How does a binder grip a surface with so few handles? This site, on a NIPSNAP domain-containing protein from Streptomyces, is largely helical and rich in alanine and glycine, with aromatic and charged side chains scattered among them. A partner has to fit the shallow parts while accommodating the polar groups it covers.

The target: MYLVHVHLRAHPRGHALPDWTAAAVAGRGAEFTGFEHVSVHRNPASGPTVGIFLRARSLEEAEAAAERLWRRSCSAHPSLRDWEFRSAEVPLIALEYHPWLAE

The starting nanobody: EVQLVESGGGQVETGGSLRLSCQASGSTSSILTMAWFRQRPGKEREFVATIIVRNGAPTYGSSVKGRFTISRDNAKSTVYLQMNSLKPEDTAVYYCYADLDEGESWGQGTQVTVSS

Backbone model:
């Protein structure tokens, strides 16, 4: 299971992502083998982030699938193109928190 | 094209329950996700719940999680919203939404009024 963060640039006029964004991504996500869940963080300081939970064989596959899912969602909902795609990345989560390293 | 018709709205006392229905018609095979949104008086429309058609996976807005349940009947192309433990703050027009292969469709809305 991977969590992939799709990082988007802020809207040119400061608009938040539409309230239906998660539903639209989830609709497309059901076509992807391994798709589980999506969350949308509409107003983080560096631009919106779409979190996509995917089962995949590798981190690289998960990141590629998340980018494809976002782009397909934009094709179906052209208004989403106003939030320019920056990257799709599995975040570096809590490595310094890992219990083995804390000891 | 897809048409959505909501029903089941009405008036209920605080703590009561209602069940909303949304029946889809037309090109229903194009529906990927169905959802409920609501617009409270003087507020912007807000997300309530969504369900993925293919696998039935639900997601809920934080203000309704634990009180509302979304479900669907594939054979009838109908989605339901079971609303329990209703509060005056749940008073709103509830809209059915469908995400399609391309674009989306909205219902006309059904009024829910929760009285003290």
């Amino acid at each position: 299971m991977y969590l992939v963060h799709v990082h988007l640039r802020a809207h040119p006029r400061g608009h938040a992502l539409p309230d239906w964004t998660a539903a639209a991504v989830a609709g497309r996500g059901a076509e992807f083998t391994g798709f589980e869940h999506v969350s949308v963080h509409r107003n983080p300081a560096s631009g919106p982030t779409v979190g996509i939970f995917l089962r995949a064989r590798s981190l690289e596959e998960a990141e590629a699938a998340a980018e494809r899912l976002w782009r397909r969602s934009c094709s179906a909902h052209p208004s989403l193109r106003d939030w320019e795609f920056r990257s799709a990345e599995v975040p570096l989560i809590a490595l310094e928190y890992h219990p083995w390293l804390a000891e | 094209e897809v048409q959505l018709v909501e029903s089941g709205g009405g008036q209920v006392e605080t703590g009561g329950s209602l069940r909303l229905s949304c029946q889809a018609s037309g090109s229903t095979s194009s529906i990927l996700t169905m959802a409920w949104f609501r617009q409270r008086p003087g507020k912007e429309r807000e997300f309530v719940a969504t369900i993925i058609v293919r696998n039935g996976a639900p997601t809920y807005g934080s203000s309704v999680k634990g009180r509302f349940t979304i479900s669907r009947d594939n054979a009838k192309s109908t989605v339901y919203l079971q609303m329990n433990s209703l509060k005056p703050e749940d008073t709103a027009v509830y809209y059915c939404y469908a995400d399609l292969d391309e674009g989306e469709s909205w219902g006309q809305g059904t009024q829910v009024t929760v009285s003290s």

None of these binders has been made or assayed, so every structure and outcome is a computed prediction. Residues are numbered sequentially along each chain, not by an antibody convention. Each round applies swaps to the template, the best design so far.

Q: What do R54N in the binder's CDR2 and D99L in its CDR3 do?

A: They are predicted to impair binding severely. Arg54 rests against target Ala30, while Asp99 lies against target Ala24, forms a salt bridge with Arg28 and hydrogen-bonds to His77. The variant cannot be placed reliably, plausibly because leucine offers neither polar interaction.

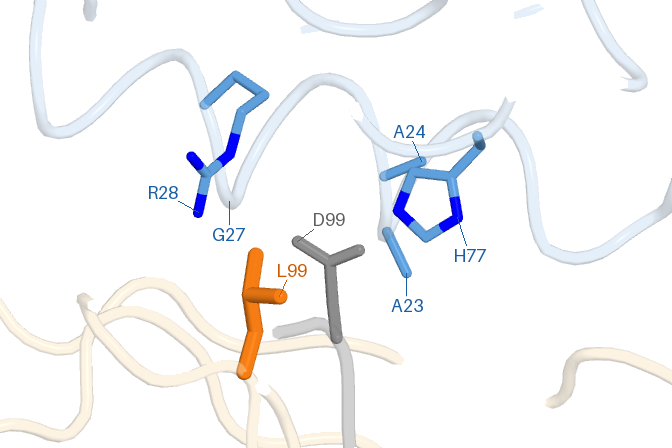
D99L, with the old side chain gray, the new one orange, and target Ala23, Ala24, Gly27, Arg28 and His77 blue. Here and below, any dashes link polar atoms that lie close in one sampled model; a bond that most other predictions lack is treated as absent in the text.

Q: What about R54P with E104S?

A: The modelled interaction gets much weaker, with no dependable pose. Serine may be too short to replace Glu104's hydrogen bond and packing with target His77, and proline may distort CDR2.

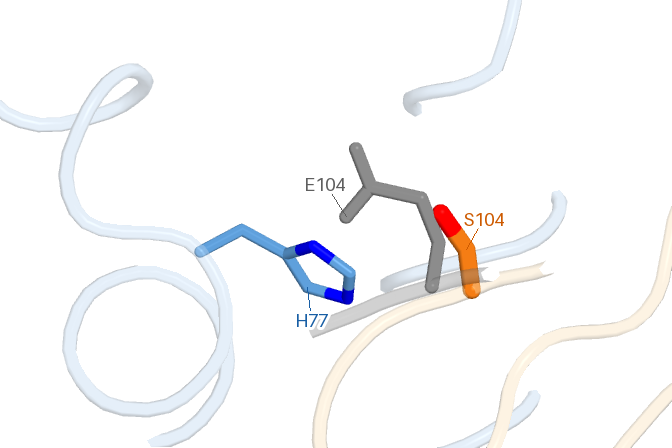
E104S beside target His77.

Q: How do D101P and E102I fare in CDR3?

A: The pair is superior by the score and enters the template. Pro101 keeps the backbone hydrogen bond to target Arg28 while removing a negative charge near target Glu31, which probably eases repulsion. Binder position 102 only grazes the target before and after.

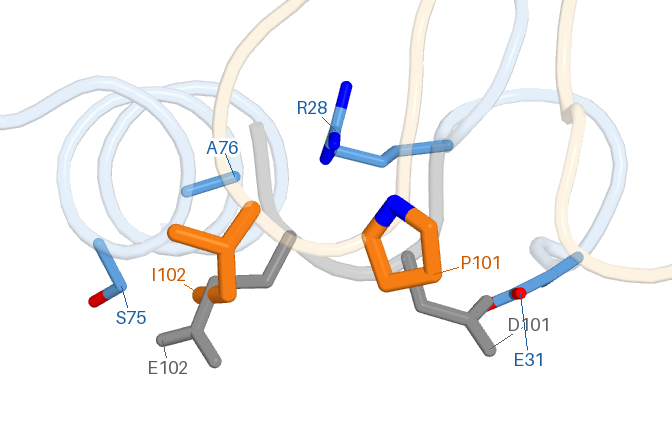
D101P and E102I with target Arg28, Glu31, Ser75 and Ala76.

Q: What follows from N55V, T59L and D99Q?

A: Predicted binding is badly impaired, and the pose becomes uncertain. Binder Asn55 and Thr59 only skim the target, so suspicion falls on Gln99, which can hydrogen-bond but has no charge to pair with target Arg28.

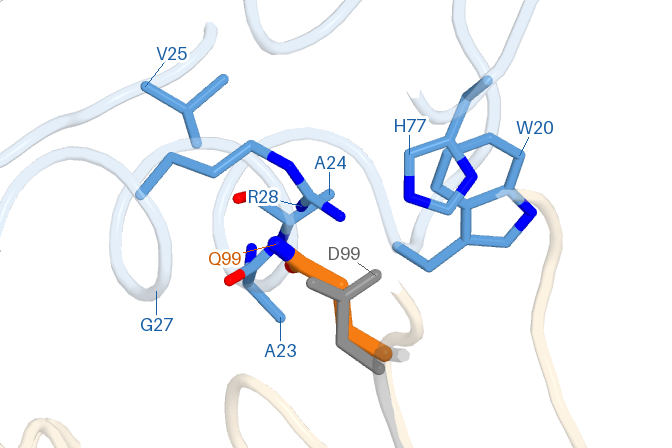
D99Q overlaid on the template's pose, near target Ala24, Arg28 and His77.

Q: And G56N with I102E?

A: This variant is far inferior by the score and has no trustworthy placement. The contacts do not explain it: binder Gly56 has no steady partner, and Ile102 merely brushes target Ser75 and Ala76.

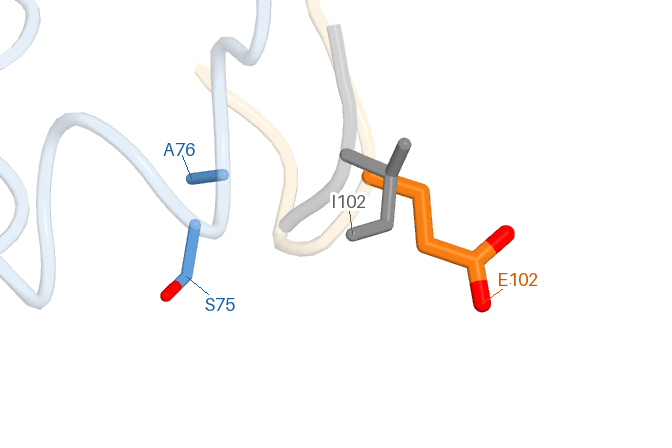
I102E beside target Ser75 and Ala76.

Q: What happens with D99Q and E104M?

A: The modelled interaction weakens sharply, leaving no clear pose. Both original acids hydrogen-bond to target His77, so replacing them together probably loosens that hold as well as the pairing with target Arg28.

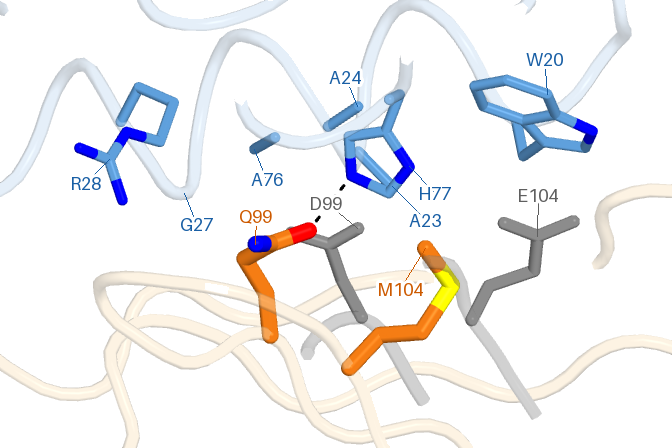
D99Q and E104M near target Trp20, Arg28 and His77.

Q: How about G56N with G103S?

A: These swaps are predicted to impair binding greatly, and the placement is unresolved. Binder Gly103 hydrogen-bonds to target Ala76, backbone to backbone. That close approach may need glycine's small size or unusual backbone angles.

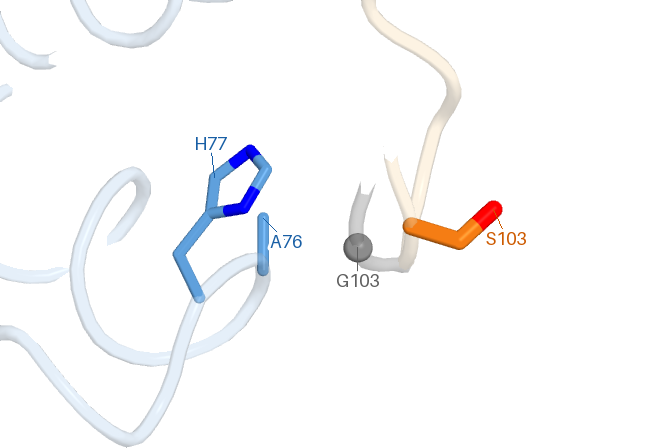
G103S beside target Ala76 and His77.

Q: What do Y97D and D99F do?

A: By the score they are far inferior, with no reliable pose. Aspartate cannot supply the ring that Tyr97 lays against target Trp20 and Ala23, and phenylalanine cannot reproduce Asp99's polar bonds. Either loss could be responsible.

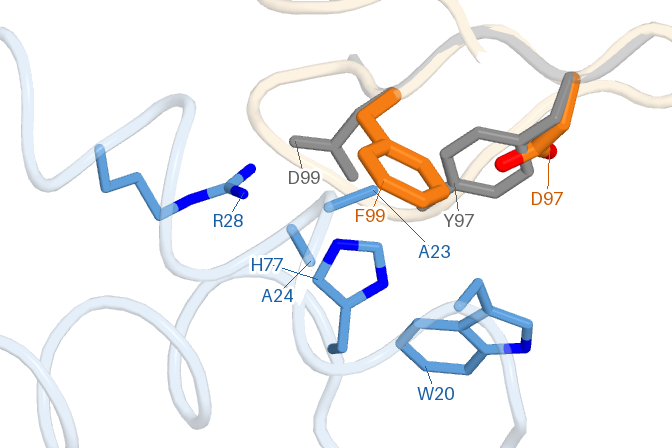
Y97D and D99F overlaid on the template's pose, near target Trp20, Arg28 and His77.

Q: What comes of R54A with E104Q?

A: The modelled interaction gets stronger, and both swaps carry forward. Ala54 gives up arginine's packing and hydrogen bond with target Ala30. Gln104 leaves target His77 to lie against Trp20, while binder Leu32 slips off target Arg28. The new tryptophan contact, or a lower cost of stripping water from charged groups, may outweigh these losses.

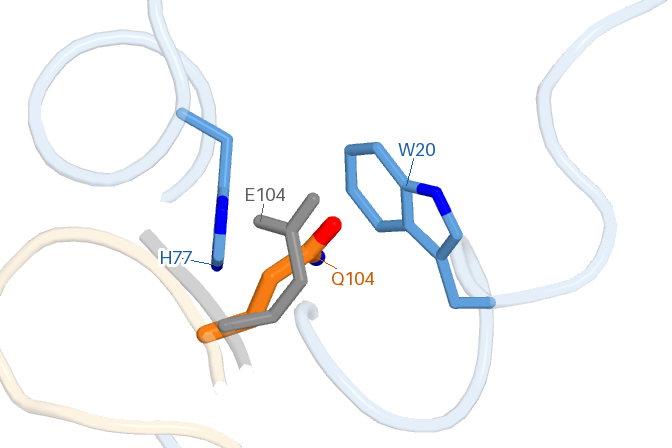
E104Q with target Trp20 and His77.

Q: What about A54R, P101K and Q104E?

A: The set is far inferior by the score. Hydrogen bonds to target Ala30 and His77 return, but binder Ile52 and Tyr97 lose their hold on target Ala26 and Ala23, respectively. Two swaps simply undo the previous round, so Lys101 may add a penalty: it keeps the backbone bond to target Arg28 but brings a like charge.

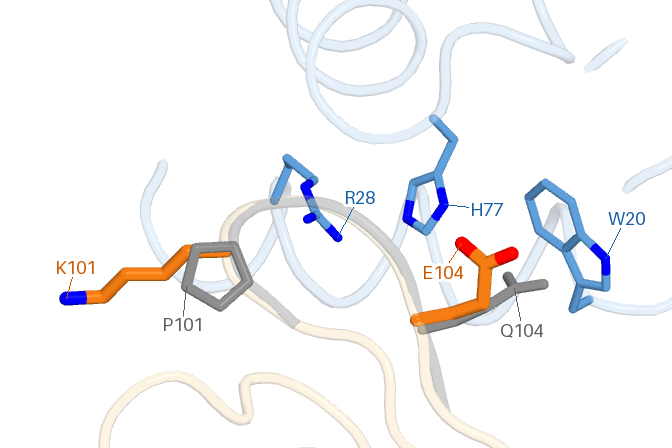
Q104E and P101K with target Trp20, Arg28 and His77.

Q: How do T59N, Y97L and D99Q fare?

A: They are predicted to impair binding heavily, and no credible pose emerges. Leucine is hydrophobic but lacks Tyr97's broad face for target Trp20, and losing Asp99's charge again could matter as much or more.

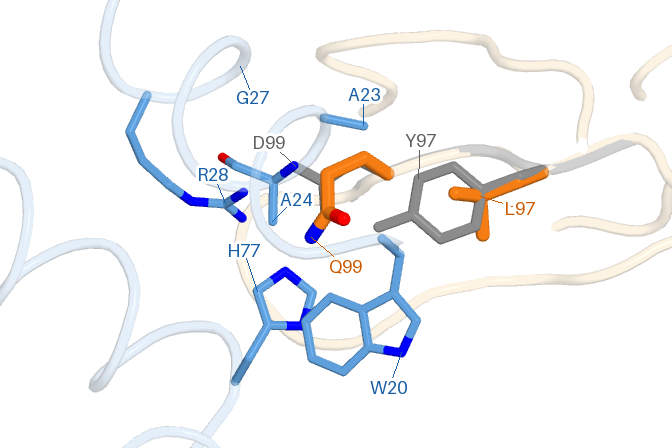
D99Q and Y97L overlaid on the template's pose, near target Trp20, Arg28 and His77.

Q: And G56N with P101T?

A: This pair is predicted to improve binding and joins the template. Asn56 finds no lasting partner, and Thr101 retains the backbone bond to target Arg28. The benefit may be indirect, through CDR1: Leu32 regains target Arg28, while Thr33 settles against target Ala23 and hydrogen-bonds to Gly27's backbone. Since Asn56 is tolerated here, its companions in rounds 5 and 7 become the likelier culprits.

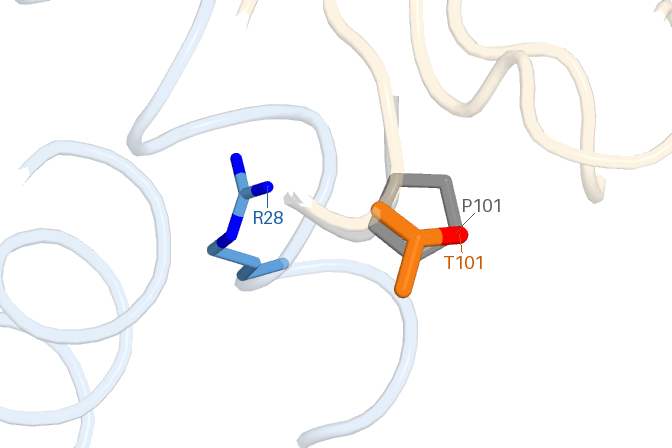
P101T beside target Arg28.

Q: What do L32T and T33G do in CDR1?

A: The modelled interaction becomes much weaker. Thr32 still meets target Gly27 and Arg28, even adding a hydrogen bond, and CDR2 gains packing against target Ala30 and Phe35. Gly33, however, loses threonine's contacts with target Ala23 and Gly27, and may leave a gap or a floppier loop.

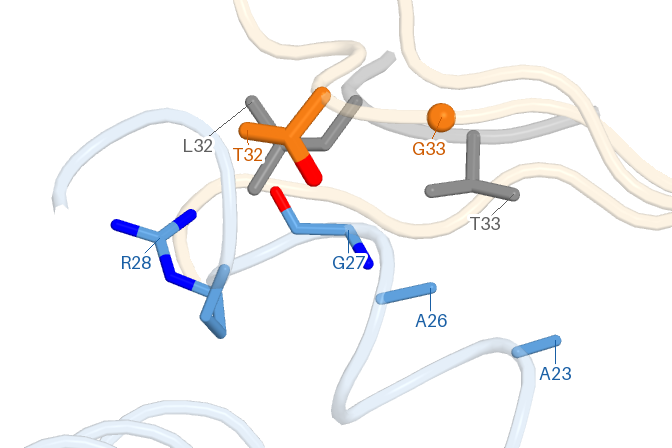
L32T and T33G with target Ala23, Ala26, Gly27 and Arg28.

Q: What happens with Y97D and T101Y?

A: The result is far inferior by the score, its pose in doubt. Binder position 101 bonds through its backbone, so the likelier cause is an acid replacing Tyr97 against target Trp20, though Tyr101's bulk may contribute.

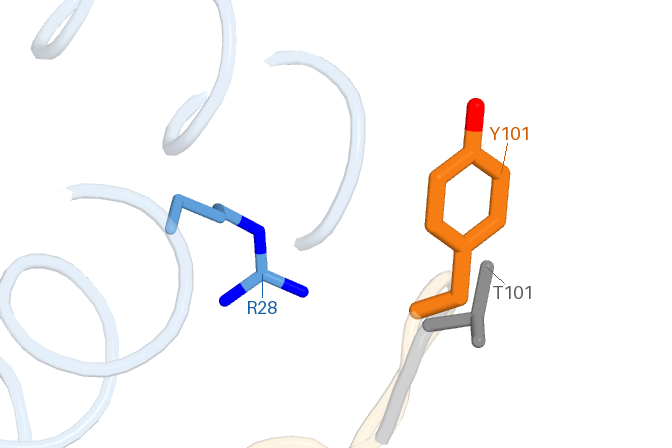
T101Y overlaid on the template's pose, beside target Arg28.

Q: How about A54I with G103D?

A: Predicted binding is strongly impaired, with no settled placement. Binder Ala54 hardly reaches target Ala30, whereas a side chain at Gly103 could again disturb the backbone bond to target Ala76.

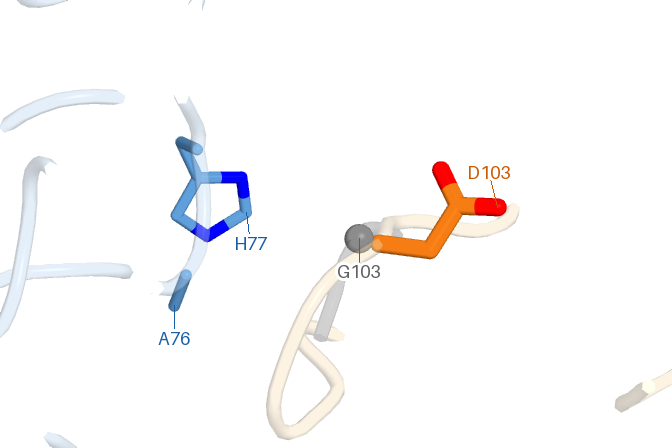
G103D overlaid on the template's pose, beside target Ala76 and His77.

Q: What follows from T33V, D99Y and Q104V?

A: The modelled interaction gets far weaker, and the nanobody cannot be positioned with confidence. Val33 lacks threonine's hydroxyl and Val104 is shorter than glutamine, but a bulky, neutral ring replacing Asp99 near target Arg28 seems the harshest change.

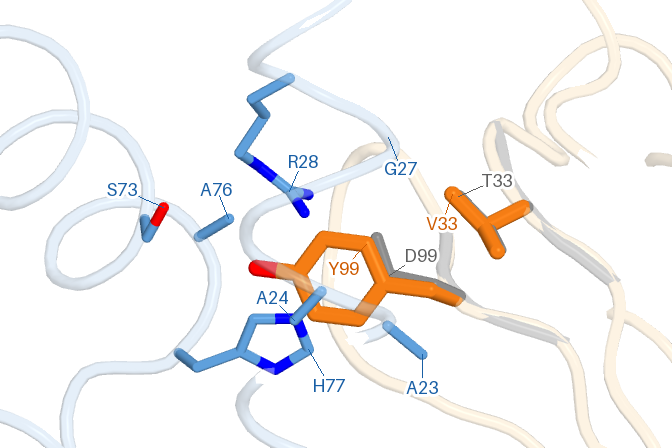
D99Y and T33V near target Ala23, Gly27, Arg28 and His77.

Q: And T33V, T101Q and Q104G?

A: This set is superior by the score and becomes the template. Gln101 keeps the backbone bond to target Arg28, but Val33 loses threonine's hydrogen bonds and only skims the helix, and Gly104 leaves target Trp20. Binder Leu32, Tyr97 and Trp106 also shed packing against target Arg28, Ala23 and Trp20, respectively. The contacts do not account for the gain.

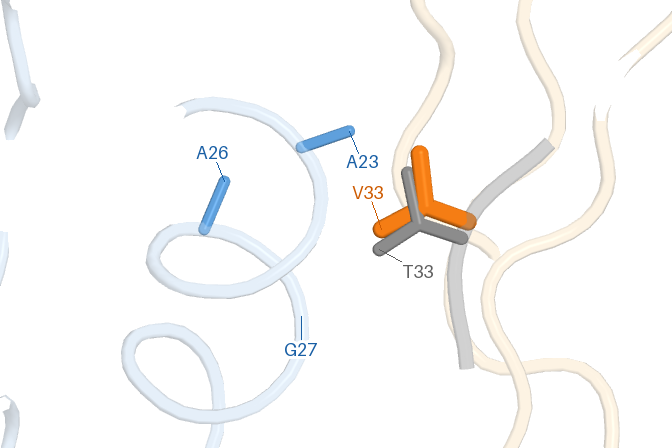
T33V with target Ala23, Ala26 and Gly27.

Q: What comes of L32K with G104Y?

A: Together they are predicted to impair binding severely, leaving the pose undetermined. Lysine puts a charge where Leu32 meets target Gly27, next to the positive Arg28, and tyrosine may crowd the space near target His77.

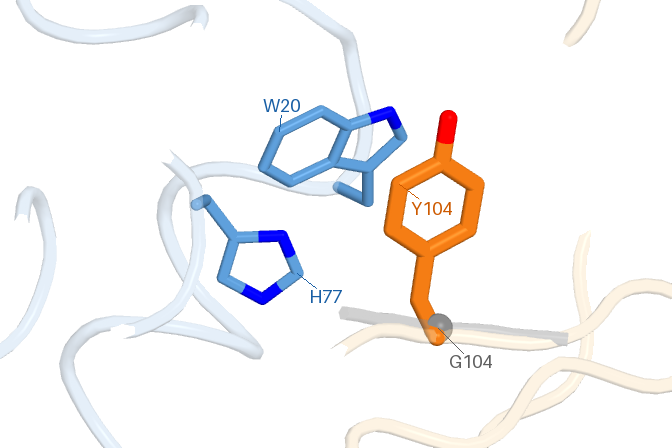
G104Y overlaid on the template's pose, with target Trp20 and His77.

Q: How do D99S and I102G fare?

A: They are far inferior by the score and yield no convincing pose. Serine cannot replace Asp99's salt bridge to target Arg28, and glycine may loosen CDR3 where Ile102 lightly meets the target.

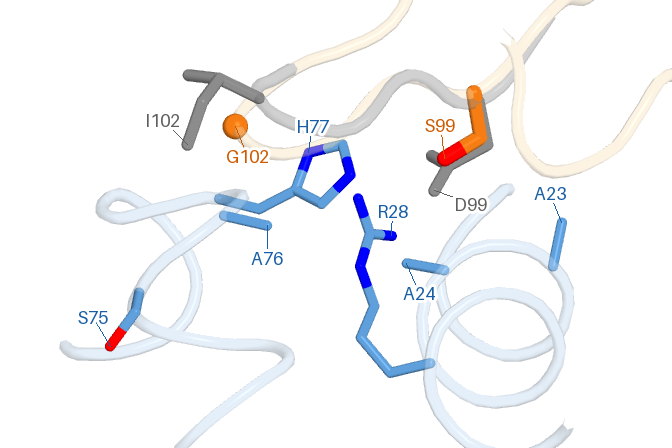
D99S and I102G overlaid on the template's pose, near target Arg28, Ala76 and His77.

The best design is the template from round 17, far superior to the start by the score and with a confidently predicted interface. It carries T33V, R54A, G56N, D101Q, E102I and E104G.

Its sequence: EVQLVESGGGQVETGGSLRLSCQASGSTSSILVMAWFRQRPGKEREFVATIIVANNAPTYGSSVKGRFTISRDNAKSTVYLQMNSLKPEDTAVYYCYADLQIGGSWGQGTQVTVSS

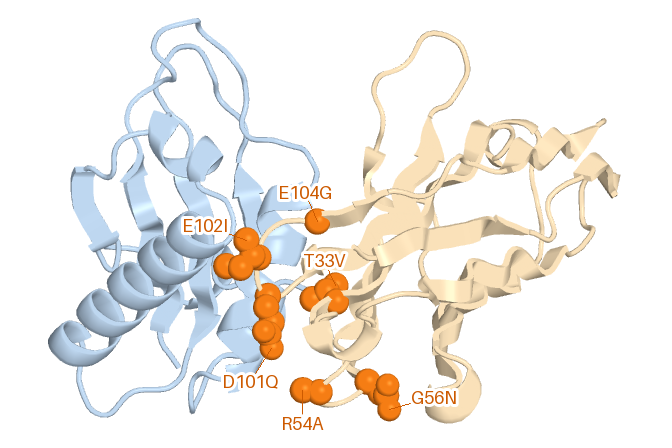
The final complex, with the target pale blue, the binder pale orange and side chains that differ from the start as orange spheres.

What the predictions favor is an interface centred on CDR3, although swaps always come in groups, so each position's role is an inference. Binder position 99 appears to need a short acid to engage target Arg28 and His77, and position 97 an aromatic ring against target Trp20. Glycine at binder position 103 suits the backbone pairing with target Ala76, while the backbones of positions 100 and 101 hold target Arg28.

Around this core, the binder's hydrophobic Leu32 and Ile52 cover target Gly27 and Ala26. The framework also takes part, though no round varies it: Phe37 lies against target Asp19 and Trp20, and Glu44 and Arg45 form salt bridges with target Arg42 and Asp19, respectively.

At the binder's edges, the predictions lean toward uncharged side chains at 54, 101, 102 and 104, and threonine or valine over glycine at 33. They argue against replacing Asp99 or Tyr97, adding a side chain at 103, or bringing lysine close to target Arg28.